The target was an aminoglycoside phosphotransferase family protein from Rhizobium.

Target sequence: MESEFPLSGGRVSKGVVRVGDTVRRPPTFNSPFVHKLLQHLTALNFDAAPRSNGCDEFGRDVFSYIGGEVPGDLSWHSDDVLIDAARLIRRYHDMTEGLVASAAARGLGLEVVCHNDLSPCNFVFRLGRPMAIIDFDSASPGPRLHDLGYAAWTWLDLGDDDIELIYSCVG

Starting minibinder sequence: MKKKKSKKSRRQNKIFKRILRKFIRRYLLGYVNSEEAEKEFKELIEKYADDPAIKKFFELLLDED

Folding the sequences together gives this model.
Amino acid sequence: MESEFPLSGGRVSKGVVRVGDTVRRPPTFNSPFVHKLLQHLTALNFDAAPRSNGCDEFGRDVFSYIGGEVPGDLSWHSDDVLIDAARLIRRYHDMTEGLVASAAARGLGLEVVCHNDLSPCNFVFRLGRPMAIIDFDSASPGPRLHDLGYAAWTWLDLGDDDIELIYSCVG
Amino acid sequence: MKKKKSKKSRRQNKIFKRILRKFIRRYLLGYVNSEEAEKEFKELIEKYADDPAIKKFFELLLDED
């Protein structure tokens, strides 16, 4: 019934569209875990991530849409923006500890649910500040340091000098 | 690309970026385990990071409250 619109900016992805206040994404092998993760965050009142709304009639994953700006290109980040991003990542990590709190997980060095792609293009900005994290398709349990490596690589511009590779948020 | 010449933000980032990049590659390639890596990483930040915002960025992600 409702119209489907392509996403724009840094979040353009094959098969991904907006329908009203939702995003529809093709399912992946990781979809069951992503839904579990987002439902866990919703249950803890973590409002800086999408909510899981299950699947639609065509089998696509349905997540809530978070309005704002998602970077699609190179941006220099002020000190305040870097600090805000770190605070948001830390809140997210802390909220996921309960999903990996077992003796087996500790023996494997699993501390949190890593997002595994904490680049600026997976953050929603409002009034120039990062306020939410999106695109959890790659999420998996892991050590905090692994996500920090990805965040440092992209937020501090540590990658190679190919500007398209550094700032591309679509594969 | 237009540049703002700030000794604090751009020069520190270039030198620190090279050292940090090498460390992250070693960690991602599995040459350092997570426990050992965190210790080495904190020492690297202490020794080479002069930018307070970059130091705070990493403190927020790793330090216990």

All structures and effects described here came from computation, and none from experiment.

Round 1 made two edits to the starting binder, our first reference: L20G and F57H. L20, in helix 1, had rested on target L158, and F57, in helix 3, on target L82 and A86. Predicted binding was greatly reduced, and no reliable pose emerged. Lost hydrophobic contact probably mattered, and glycine may also have loosened the helix.

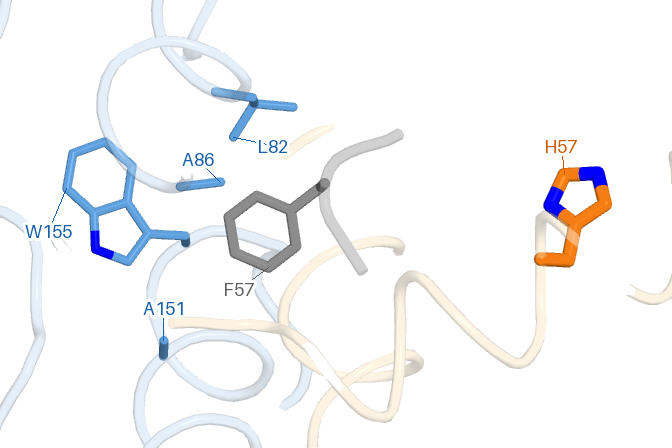
F57H is overlaid on the earlier pose, with the old side chain gray, the new one orange, and target L82, A86, A151 and W155 blue. In every panel, a dashed line is a polar contact in that particular model; some don't hold up in repeat predictions, and the text doesn't count them.

Round 2 brought L61N and L62K to helix 3. Both leucines had touched target L148, and L61 also met target A86 and I89. This was a far poorer predicted binder. It could not be placed with confidence, plausibly because an amide and a charge suited this greasy patch badly.

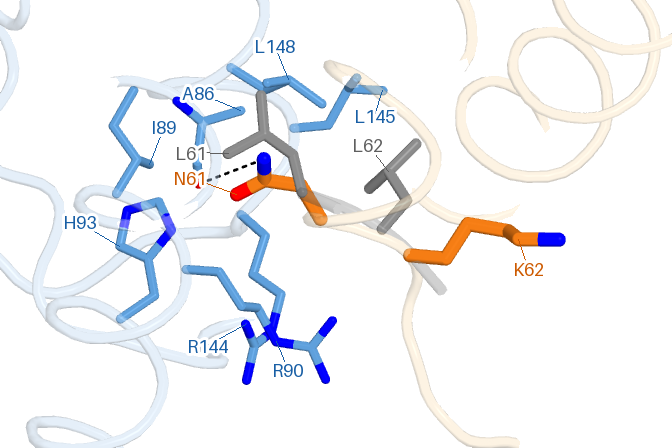
L61N and L62K appear with target A86, I89, R90 and L148.

In round 3, L28F changed a helix 1 leucine that only grazed target H146. Predicted binding improved. The phenylalanine lay against target H146, G149, I166 and V170, suggesting that its larger ring filled space the leucine had left empty. L28F entered the reference.

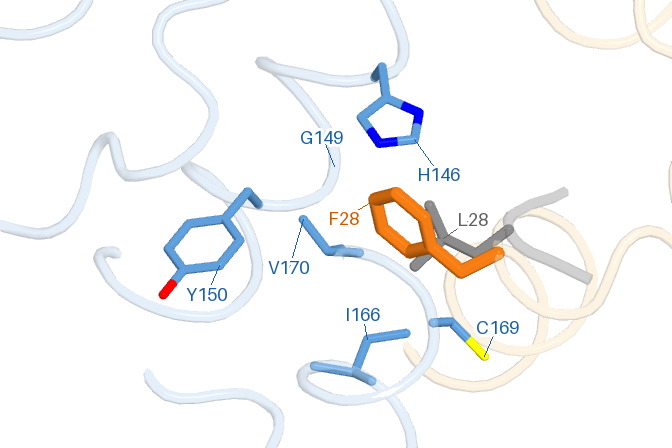
L28F is shown with target H146, G149, I166 and V170.

Round 4 tried F41Y in helix 2, where the phenylalanine sat against target L145 and L148. Predicted affinity was lower, so F41 stayed. Tyrosine kept both partners, and the contacts gave no clear explanation, though a hydroxyl among leucines may have been costly to strip of water.

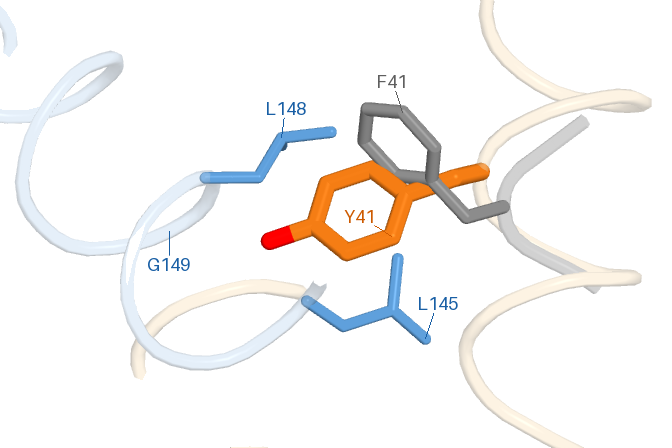
F41Y appears beside target L145, L148 and G149.

Round 5 combined R21W and A53K. In helix 1, R21 had leaned on target W153 and formed a salt bridge with target D161; in helix 3, A53 had touched target D79. The pair was far inferior by the score and was dropped. The binder shifted, with W21 keeping target W153 but lacking the bridge, and K53 meeting target D79 and L82. Losing the charge pair may have hurt, but neither edit was tested alone.

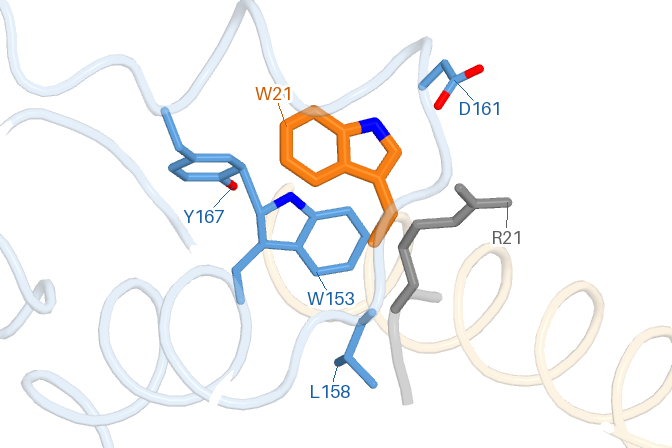
R21W is drawn with target W153, L158, D161 and Y167.

Round 6 made Y27K, replacing a helix 1 tyrosine that lay across target L145 and H146. Predicted binding fell sharply, and the reference stood. Lysine found no lasting partner, the pose moved, and binder F28 came away from target H146. A flexible, charged chain apparently could not stand in for the flat ring.

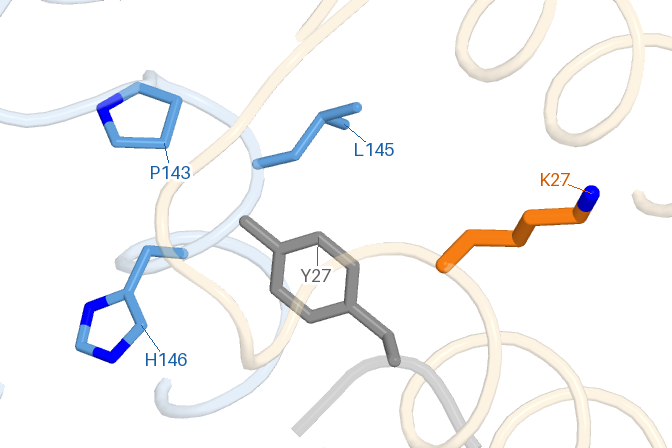
Y27K is shown with target P143, L145 and H146.

Round 7 applied F41L to the binder ring that contacted target L145 and L148. The result was a better predicted binder and became the reference. Leucine held only target L148, but binder F57 gained contact with target A152, and binder K5 formed a salt bridge with target D79. A smaller, still nonpolar side chain may have let the rest of the binder settle more closely.

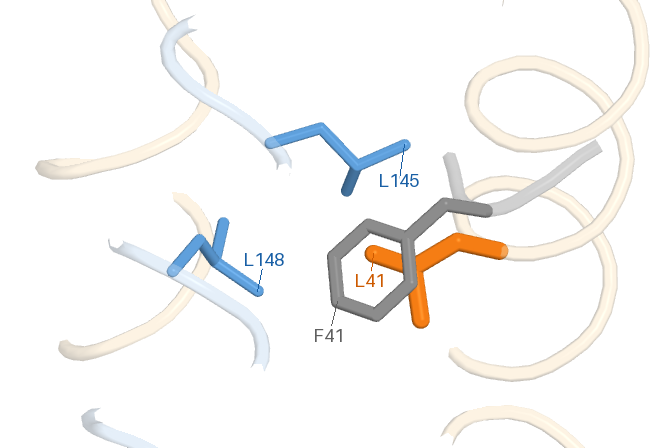
F41L appears with target L145 and L148.

Round 8 paired L41F with F57Y. L41 had touched target L148, while F57 had nestled among target L82, A86, A151 and A152. Predicted affinity was lower, and neither edit was kept. F41 met target L145 instead, and Y57 lost target A151 and A152. Undoing the previous gain could have accounted for the decline, so the tyrosine's own effect remained uncertain.

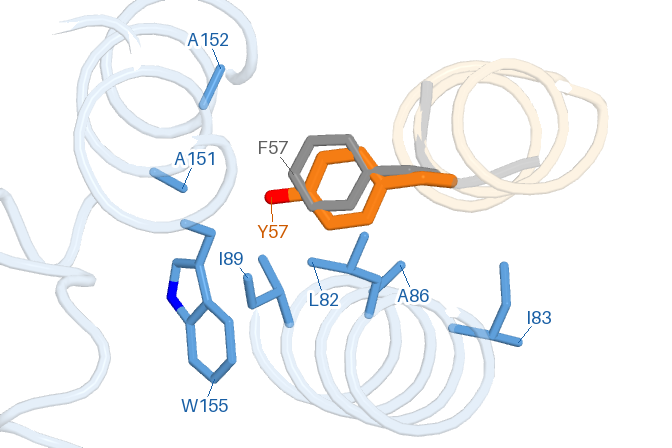
F57Y is drawn with target L82, A86, A151 and A152.

In round 9, Y27F removed the hydroxyl from a side chain that touched target L145 and H146 and, in this reference, hydrogen-bonded to that histidine. Predicted binding was reduced, so tyrosine stayed. The ring kept both neighbours, but the bond vanished, the pose shifted, and binder K5 lost its salt bridge. The hydroxyl seemed to help position the binder.

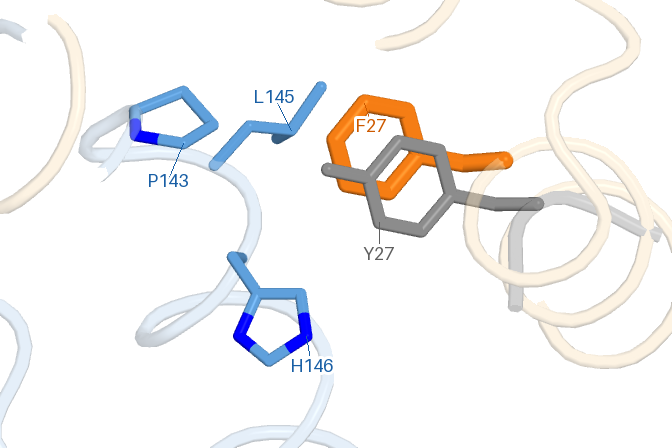
Y27F appears beside target P143, L145 and H146.

Round 10 tested L20V at the binder's contact with target L158. It was inferior by the score and was set aside. Valine still reached that leucine, although the backbone of binder D63 lost its hydrogen bond to target R90. Being shorter and less comfortable in a helix, valine may have supported the interface less well.

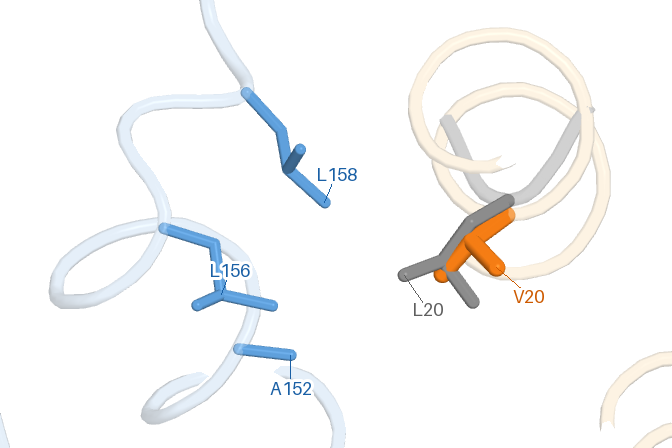
L20V is shown with target A152, L156 and L158.

Round 11 joined A53V with D63L. A53 had rested on target D79, and D63, in the binder's tail, had made that backbone bond to target R90. This was a poorer predicted binder, leaving the reference as it was. V53 added target I83, while L63 lay against target R90 without the bond, and the K5 salt bridge disappeared. The added nonpolar contact perhaps failed to repay these polar losses.

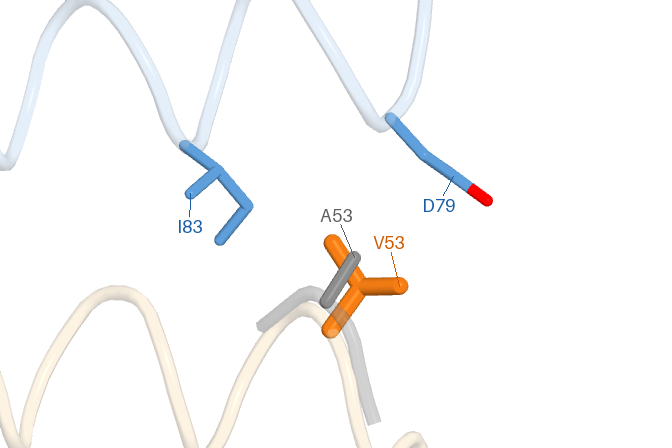
A53V appears with target D79 and I83.

Round 12 introduced L41K and L61F. Both leucines had contacted target L148, with L61 also reaching target A86 and I89. Predicted affinity was much lower, and both edits were discarded. The binder took a different pose in which neither new residue held on to the target. A buried charge, an oversized ring, or both could have disrupted the hydrophobic cluster.

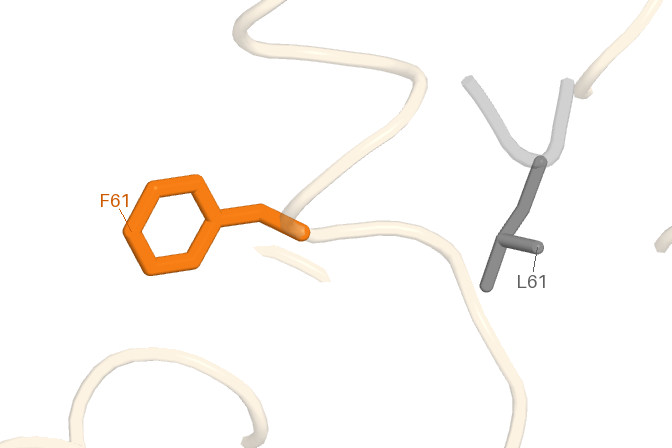
L61F is shown with the old binder laid onto the new pose and no target residue near enough to draw.

Round 13 made I24L and Y27N in helix 1. I24 had covered target G149 and W153, and Y27 had engaged target L145 and H146. Predicted binding was greatly reduced, and the reference held. L24 preserved its contacts whereas N27 kept none, which pointed toward the missing ring without clearing the other edit.

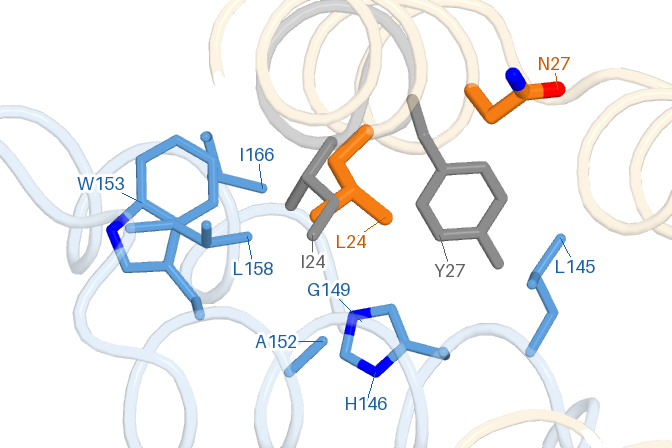
I24L and Y27N appear with target L145, H146, G149 and W153.

Round 14 tried Y27L alone, at the same contact with target L145 and H146. The variant was far inferior by the score and was not retained. No dependable pose was found. Alongside the lysine and phenylalanine results, this suggested that the site favored an aromatic ring, and that hydrophobicity alone was insufficient.

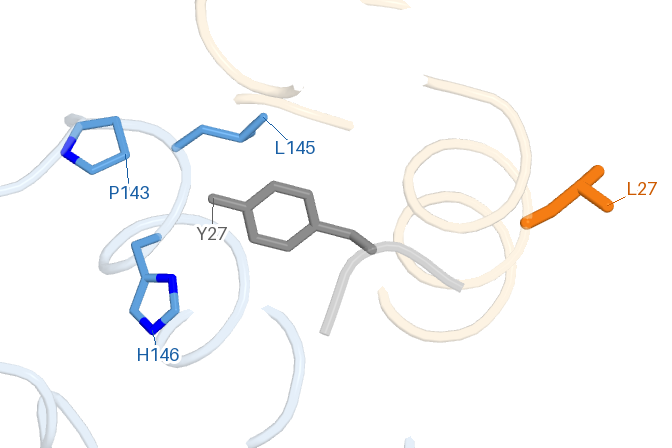
Y27L is overlaid on the earlier pose beside target P143, L145 and H146.

In round 15, K2T changed a lysine in the binder's opening loop that merely brushed target S78. Predicted binding was essentially unchanged, and K2 stayed. Threonine made no persistent contact, consistent with a position that contributed little.

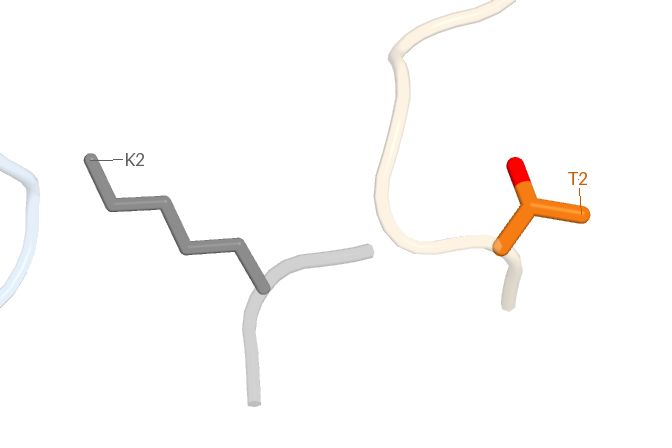
K2T is shown with the old binder laid onto the new pose and no target residue within drawing range.

Round 16 combined S34N in helix 2 with F58L in helix 3. S34 had skimmed target L145, while F58 had pressed on target L148, A152 and L156. Predicted affinity was higher, and both edits joined the reference. N34 met target P143, L58 kept only target L148, and binder F57 gained target W155 and L156. The smaller leucine may have given its neighbour room, though the credit could not be divided between the edits. Binder Y27 and D63 lost their hydrogen bonds, so neither bond appeared indispensable.

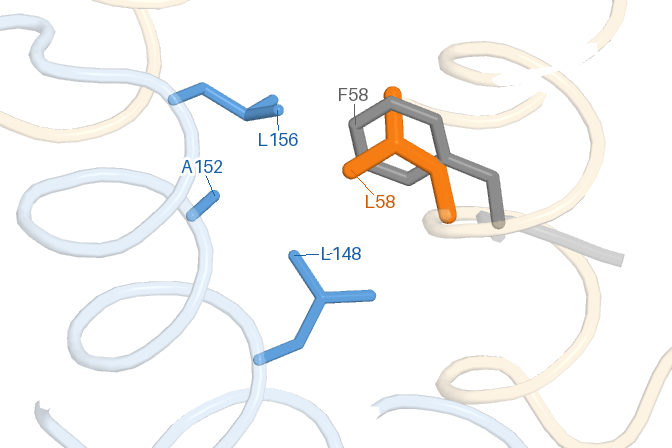
F58L is drawn with target L148, A152 and L156.

Round 17 made K3R in the opening loop, where the lysine had no stable partner on the target. Predicted affinity was about the same, and the edit was not adopted. Arginine found no partner either, so exchanging one positive side chain for another probably altered little.

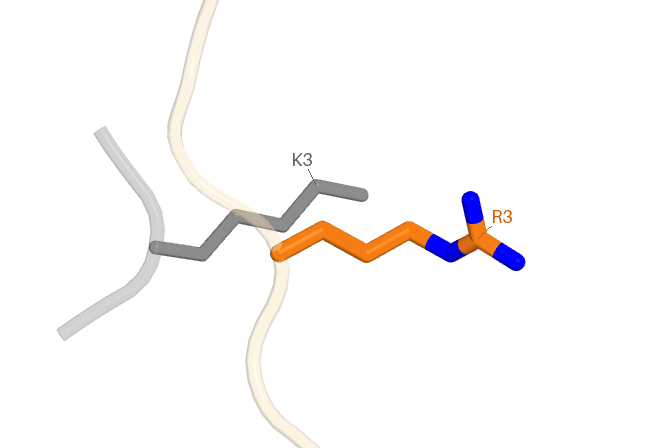
K3R appears with no target residue close enough to draw.

The best design overall came from round 16. It carried L28F, S34N, F41L and F58L, had a confidently modelled interface, and was a far better predicted binder than the start.

Its sequence: MKKKKSKKSRRQNKIFKRILRKFIRRYFLGYVNNEEAEKELKELIEKYADDPAIKKFLELLLDED

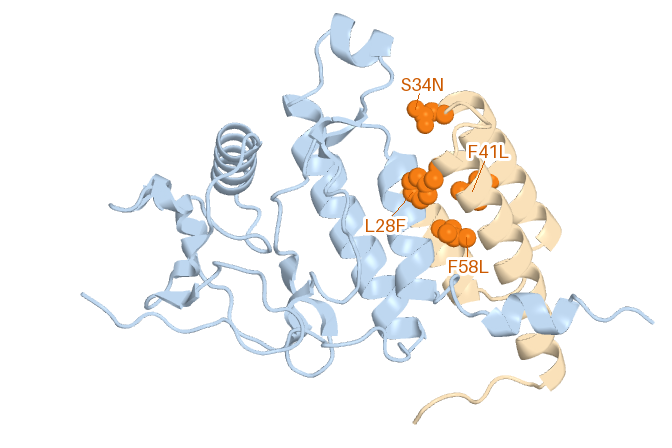
The whole final complex shows the target in pale blue, the binder in pale orange, and the side chains changed from the start as orange spheres.

For this target, the predictions favored a hydrophobic binder face with carefully sized side chains. On helix 1, that meant tyrosine at 27 against target L145 and H146, phenylalanine at 28 against target H146 and G149, and leucine at 20 against target L158. Binder I24 and R21 covered target W153, with the arginine also pairing with target D161.

Around target L148, they favored leucine over an aromatic ring at binder position 41, alongside leucines at 58, 61 and 62, although L58 was tested only together with N34. Binder F57 filled the neighbouring patch formed by target L82, A86, A151, A152, W155 and L156.

The predictions argued against removing the ring at binder position 27 or shortening the side chain at 20. On the weaker evidence of paired edits, they also discouraged polar or charged residues at 41, 57, 61 and 62, and giving up the salt bridge at 21. The edits at binder positions 2 and 3 offered no predicted gain.